Mutational analysis of a minibinder designed against a PLP-dependent transferase

The target was a PLP-dependent transferase from Atopobiaceae, possibly a single domain of it.

Target sequence: MADARYGSGLVPGGAGAGPLPSLEALGALSREMGSERWRLCSDVAQVVASYLACHPRVARVRYPGLREDALYGRASCELVGGFGPIVCYEDAATGEWHTLDLTDETDARAVIARLG

Starting binder sequence: NDEWDEMIAKMADIFLEAVSGKLSKEEYERKFDEIEEEIREEIEDEEMRERLLKLLEAYKEAVRQLKERRKQ

The two are predicted to dock like this:
């Protein structure tokens, strides 16, 4: 599981293969968190994911709220209020994937500062 | 790089104020236009400038899409 990047061609939404949680898991988390917390952490995650997508040391970003992410279309239909707190990105030099869990993060600038 | 960090912080703040409803459409569009001008005028490194402008467009588009989705 941890080694998969959604397979060749990066087909998003595969049965748990790849760095992002399934849309089912994100929906369950949204219901558990409640709409306000979900929206707030989703807004932070959107800011952070967009930042990483333009960062010179990042090769790829996975976040359902990015239009270029192949999961965006399904996520837009299945998730309400936002796309969740989980952002994954690949280091351009090493190819290593990292997962950011931004649950209850309220300060996007602090997150960005830590990422450098 | 202090210029990179400052521009990022400004764009992030505008995004968050826009999606939270603290700024009207006219206000956040004006703020995005102002920071675009600032990037084009003050950032001399071409690669840095291009990356900042790309990010700015991503934030503007994300604001538009999120606010449209949240009206429904």
């Amino acid at each position: 599981m941890a080694d998969a990047r959604y397979g060749s061609g990066l087909v998003p939404g595969g049965a748990g293969a790849g760095p992002l949680p399934s849309l089912e898991a994100l929906g369950a988390l949204s219901r558990e968190m409640g709409s306000e917390r979900w929206r707030l952490c989703s807004d932070v995650a959107q800011v952070v994911a967009s930042y990483l997508a333009c960062h010179p040391r990042v090769a790829r970003v996975r976040y359902p709220g990015l239009r270029e992410d192949a999961l965006y279309g399904r996520a837009s239909c299945e998730l309400v209020g936002g796309f969740g707190p989980i952002v994954c990105y690949e280091d351009a030099a090493t190819g290593e994937w990292h997962t950011l869990d931004l649950t209850d993060e309220t300060d996007a600038r602090a997150v960005i500062a830590r990422l450098g | 790089n202090d210029e990179w960090d400052e521009m990022i912080a400004k764009m992030a703040d505008i995004f968050l104020e826009a999606v939270s409803g603290k700024l009207s459409k006219e206000e956040y569009e004006r703020k995005f236009d102002e920071i675009e001008e600032e990037i084009r005028e003050e950032i001399e490194d071409e690669e840095m400038r291009e990356r900042l402008l790309k990010l700015l467009e991503a934030y503007k588009e994300a604001v538009r899409q999120l606010k449209e989705r949240r009206k429904q």

All structures and effects on binding described here were predicted by computation, and none was measured.

The first step put proline in place of the binder's Ala12, which grazed the target's Val47, and threonine in place of Arg69, which lay against target Ser76 and hydrogen-bonded to the backbone of Ser76 and Leu79. Predicted affinity fell sharply. Pro12 packed against Val47 and Arg109, but Thr69 made no lasting contact. Either a proline distorting the first helix or the loss of arginine's reach could have been responsible.

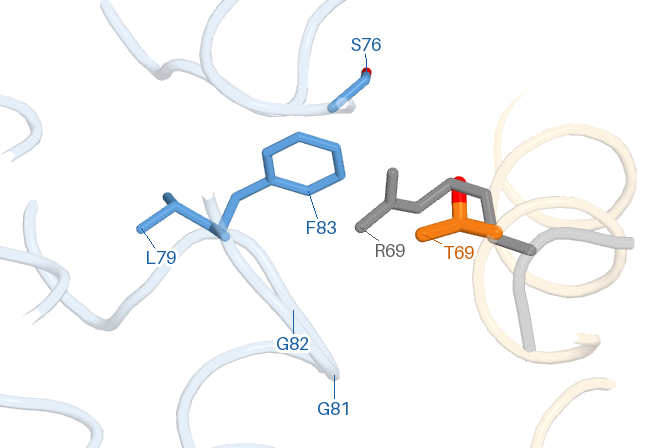
Threonine in place of Arg69 near target Ser76, Leu79 and Phe83, with the old side chain gray, the new one orange and target residues blue. Here and below, any dashes link polar atoms that lie close in one sampled model; a bond that most other predictions lack is treated as absent in the text.

Next came proline in place of Leu55, a third-helix residue resting on the target's Ser50, Tyr51 and Cys54. The calculation strongly disfavored it. Pro55 reached only Cys54, and the binder's Arg51 and Arg70 lost hydrogen bonds to the target backbone. Proline probably covered this patch poorly and strained the helix as well.

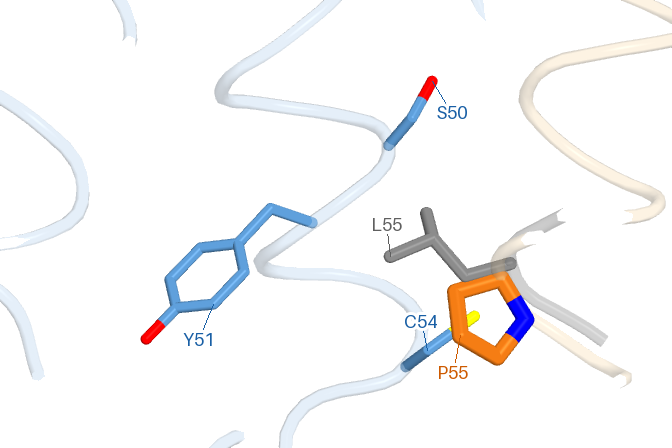
Proline in place of Leu55, with target Ser50, Tyr51 and Cys54.

The third step combined leucine in place of Asp13, the salt-bridge partner of target Arg109, with glutamate in place of Arg69, which bonded to the backbone at Ser76 and Leu79. By the model, this variant was far less likely to bind, and it had no reliable placement on the target. Removing the ion pair and reversing the charge at position 69 were both plausible causes.

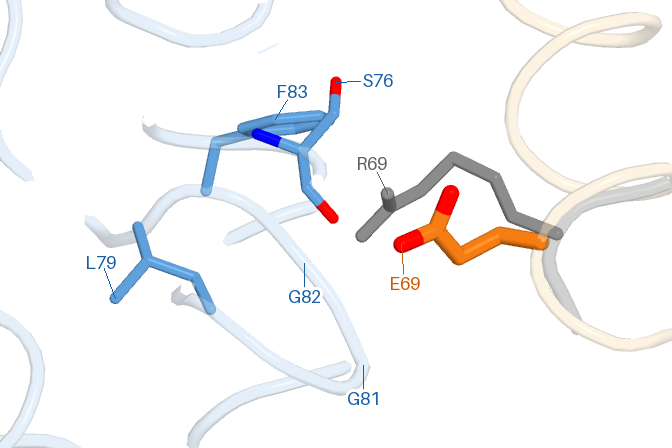
Glutamate in place of Arg69, overlaid on the earlier pose, with target Ser76, Leu79 and Phe83.

Lysine in place of Ala9, which lay against target Arg109, was then paired with isoleucine in place of Leu55, over Ser50, Tyr51 and Cys54. Predicted affinity decreased greatly, and the binding arrangement became uncertain. Lysine may have been repelled by Arg109, or isoleucine, which branches nearer the backbone than leucine, may have fitted badly.

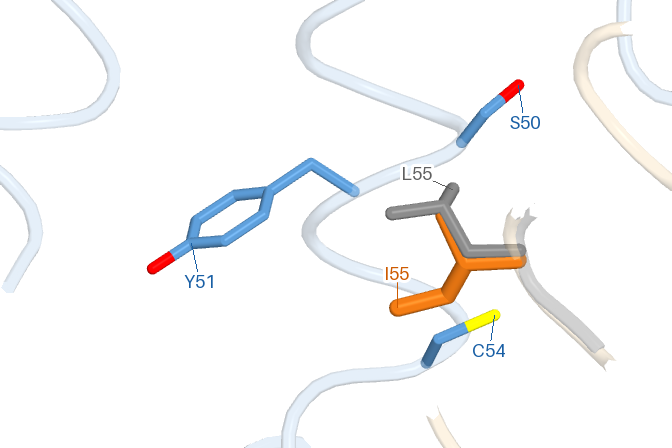
Isoleucine in place of Leu55, overlaid on the earlier pose, with target Ser50, Tyr51 and Cys54.

The fifth step tested phenylalanine in place of Leu55, on the same target patch. It was computed to be highly unfavorable, with no dependable docked structure. As this mutation stood alone, it suggested that the site needed leucine's shape as well as its hydrophobicity.

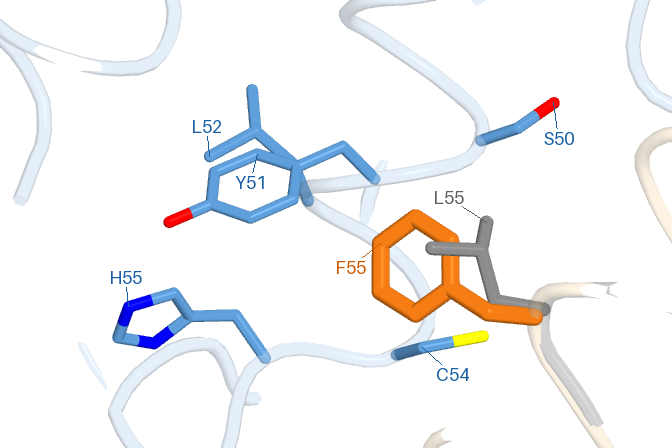
Phenylalanine in place of Leu55, overlaid on the earlier pose, with target Ser50, Tyr51, Cys54 and His55.

The sixth step introduced asparagine in place of Asp13, which paired with target Arg109, and phenylalanine in place of Leu66, which only brushed Asp43, Gln46 and Phe83. Predicted affinity fell steeply, and the model could not settle on a pose. Neutral asparagine cannot form a salt bridge, though crowding by the new ring was also possible.

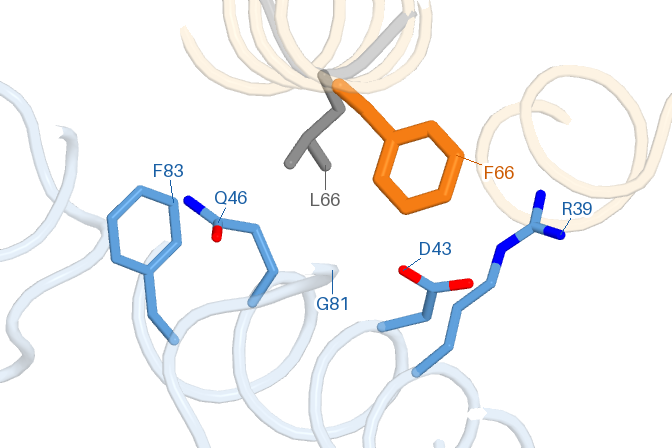
Phenylalanine in place of Leu66, overlaid on the earlier pose, with target Asp43, Gln46 and Phe83.

Tyrosine in place of the binder's Arg51 was tried next, with methionine in place of Tyr59. The arginine had hydrogen-bonded to the backbone of target Cys54 and leaned on Pro56, while Tyr59 had bonded to the backbone of Val47 and packed against Val47 and Ser50. The calculation disfavored the pair. The new tyrosine lay on Cys54 and Pro56, and Met59 scarcely reached Val47. Neither kept its predecessor's hydrogen bond, which may explain the decline.

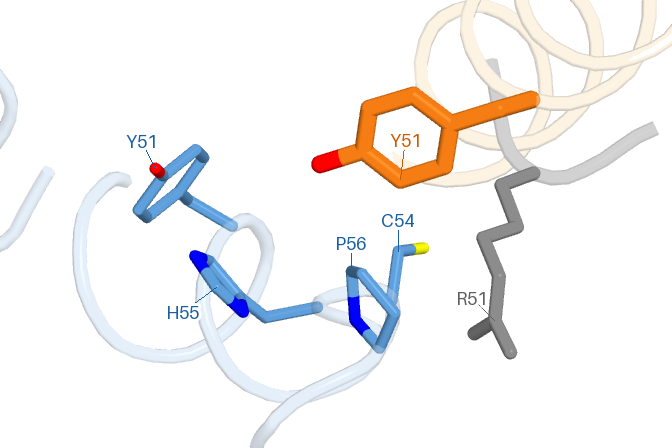
Tyrosine in place of binder Arg51, with target Cys54, His55 and Pro56.

The eighth step placed alanine in place of Leu16, a first-helix residue touching the target's Asp43 and Val47. Predicted affinity was essentially unchanged, and the mutation was not kept. Ala16 had no persistent contact, while binder Asp13 gained packing against Arg109. The leucine's contacts apparently contributed little, or were offset by this gain.

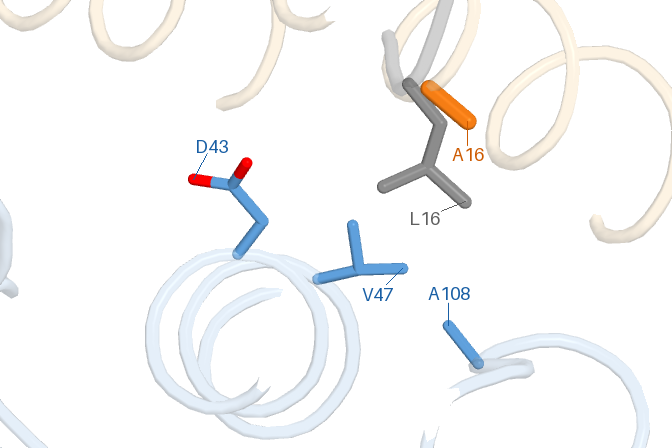
Alanine in place of Leu16, with target Asp43, Val47 and Ala108.

Tryptophan in place of Tyr59 followed, at the position that hydrogen-bonded to target Val47 and packed against Val47 and Ser50. By the model, the binder became much less likely to bind. Yet Trp59 preserved all these interactions and also reached the target's Tyr51 and Ile112. The contacts did not account for the result, although the larger ring may have been hard to accommodate.

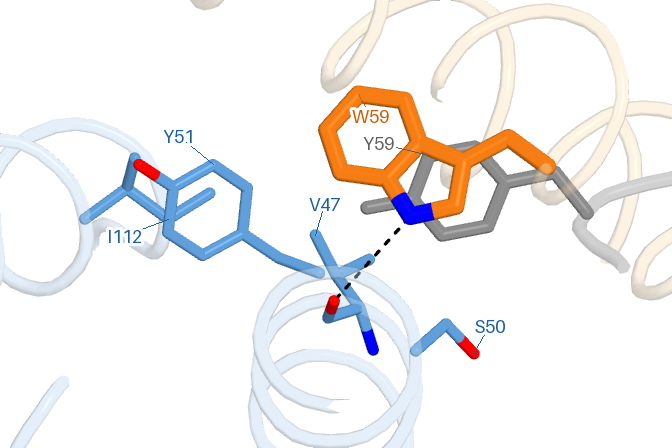
Tryptophan in place of Tyr59, with target Val47, Ser50, Tyr51 and Ile112.

The tenth step joined lysine in place of Leu66, loosely adjacent to target Asp43, Gln46 and Phe83, with alanine in place of Arg69, which contacted Ser76 and Leu79. Predicted affinity decreased. Lys66 formed a salt bridge with Asp43, but the binder's Arg70 lost its own bridge to that residue and its hydrogen bond to the Gly81 backbone. Ala69 held no stable contact. The lysine may simply have displaced an existing partner, though its effect could not be separated from the alanine's.

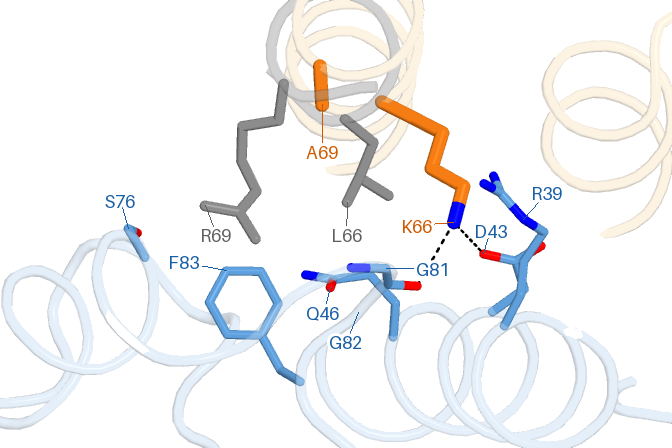
Lysine in place of Leu66 and alanine in place of Arg69, with target Asp43, Ser76, Gly81 and Phe83.

Glutamine in place of Tyr59 then revisited the contact with target Val47 and Ser50. The mutation was computed to be strongly unfavorable. Gln59 only skimmed those residues and lacked the hydrogen bond, and binder Lys54 came away from target Cys54. Together with methionine and tryptophan, this suggested a site matched to tyrosine's particular size and hydroxyl position.

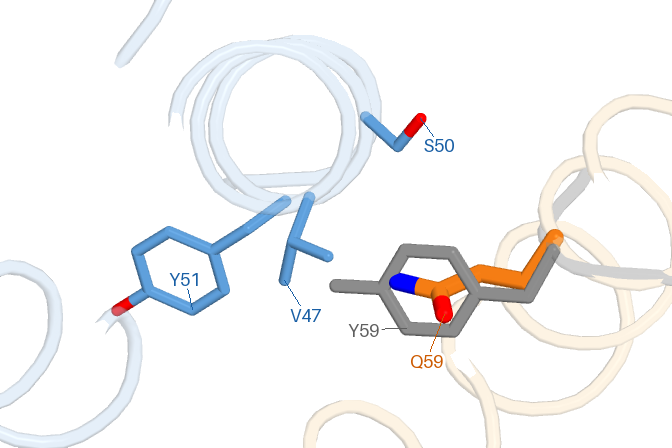
Glutamine in place of Tyr59, with target Val47, Ser50 and Tyr51.

The twelfth step put aspartate in place of both Glu61 and Gln65 on the third helix. Both had packed against Arg67 in a target loop, with Glu61 forming a salt bridge to it and Gln65 a hydrogen bond to Tyr72. Predicted affinity rose, and this variant replaced the starting design as the running best. Asp61 retained the glutamate's interactions, while Asp65 kept the bond to Tyr72 and added its own salt bridge to Arg67. The extra negative charge probably outweighed the new proximity of binder Arg64 to Arg67, although neither mutation was tested alone.

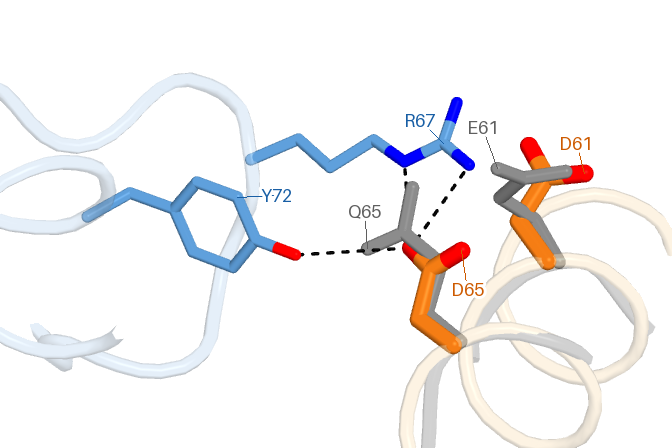
Aspartate in place of Glu61 and Gln65, with target Arg67 and Tyr72.

On this background, tyrosine in place of Leu16, beside target Asp43 and Val47, was combined with valine in place of Leu55, over Ser50, Tyr51 and Cys54. The calculation heavily disfavored the combination and gave no trustworthy pose. Valine may have been too short for the patch, and tolerance of alanine at position 16 did not guarantee room for tyrosine.

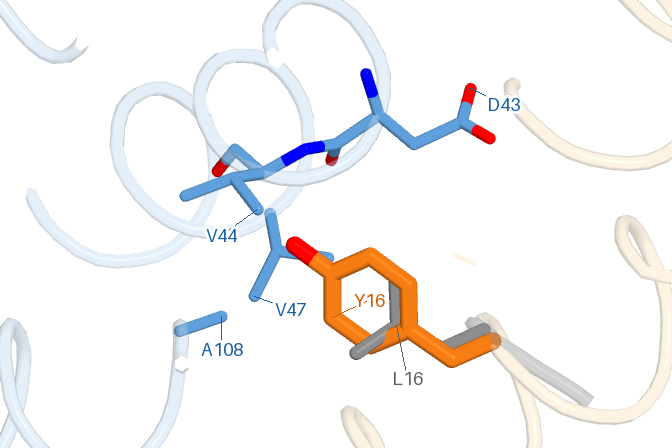
Tyrosine in place of Leu16, overlaid on the earlier pose, with target Asp43, Val44 and Val47.

Phenylalanine in place of Leu55, again over target Ser50, Tyr51 and Cys54, was next applied to the new running best. Predicted affinity decreased sharply. The ring touched Tyr51 and Cys54 but not Ser50, while binder Arg51 lost its hydrogen bond and Asp61 parted from Arg67. The added bulk seemed to disturb contacts along the third helix.

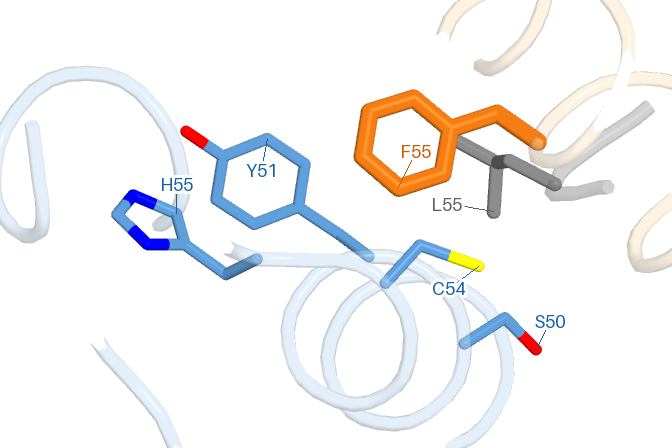
Phenylalanine in place of Leu55, with target Ser50, Tyr51, Cys54 and His55.

The fifteenth step tried glutamine in place of the binder's Arg51, which bonded to the backbone of target Cys54 and rested on Pro56. The model rated this variant far less likely to bind. Gln51 made only glancing contact with Pro56, and binder Trp4 lost its packing there. Like tyrosine earlier, glutamine missed the backbone bond, suggesting that arginine's long reach and donor groups mattered.

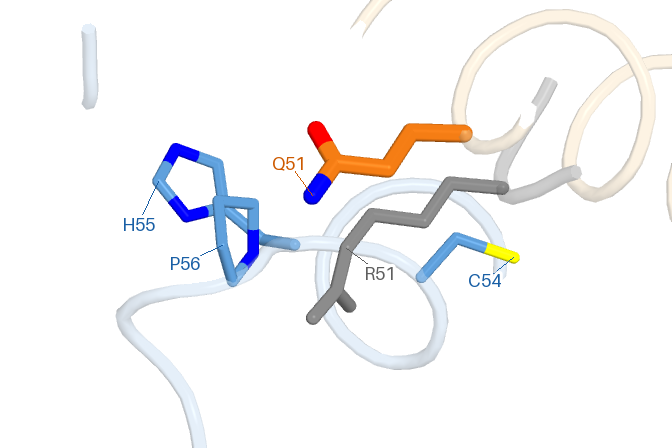
Glutamine in place of Arg51, with target Cys54, His55 and Pro56.

The sixteenth step introduced lysine in place of Ala58, which had hardly reached the target's Ser50. Predicted affinity increased, and the mutation was kept. Lys58 lay along Ser50, Ala53 and Cys54 and formed a salt bridge with Glu68. Its hydrocarbon stem probably covered unused helix surface while carrying the amine to a complementary charge.

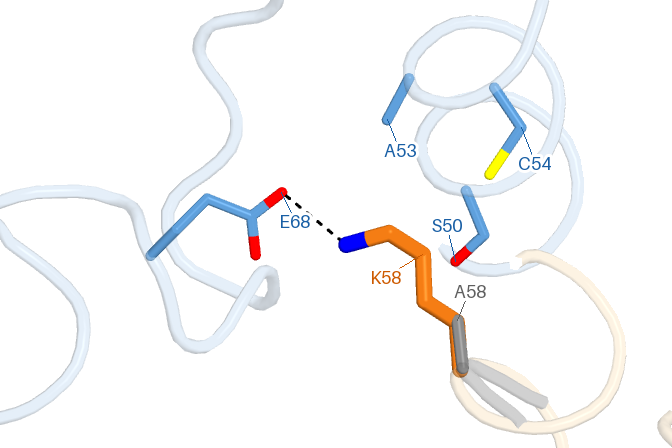
Lysine in place of Ala58, with target Ser50, Ala53, Cys54 and Glu68.

The best design overall thus carried Lys58, Asp61 and Asp65. Its predicted affinity was far higher than that of the starting design, and its interface was modelled with confidence.

Final binder sequence: NDEWDEMIAKMADIFLEAVSGKLSKEEYERKFDEIEEEIREEIEDEEMRERLLKLLEKYKDAVRDLKERRKQ

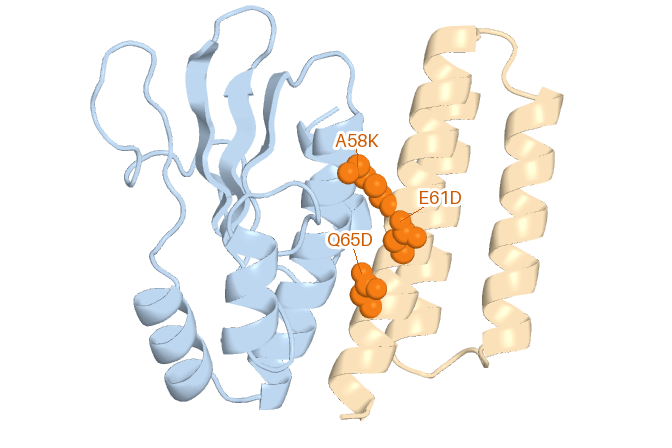
The final complex, with the target pale blue, the binder pale orange and side chains that differ from the start as orange spheres.

The predictions favored a binder that fitted closely against the target helix bearing Val47, Ser50, Tyr51 and Cys54. This called for leucine at binder position 55, tyrosine at 59 and arginine at 51, the latter two hydrogen-bonding to the target backbone. Beside this core, they favored complementary charges, with lysine at 58 facing Glu68 and aspartates at 61 and 65 facing Arg67. The binder's Asp13 and Arg69 also seemed worth retaining, though they were changed only in paired mutations, whereas Leu16 could shrink to alanine at little predicted cost. The calculations argued against proline within these helices, against smaller or bulkier replacements at positions 55 and 59, and, more tentatively, against a lysine competing with binder Arg70 for the target's Asp43.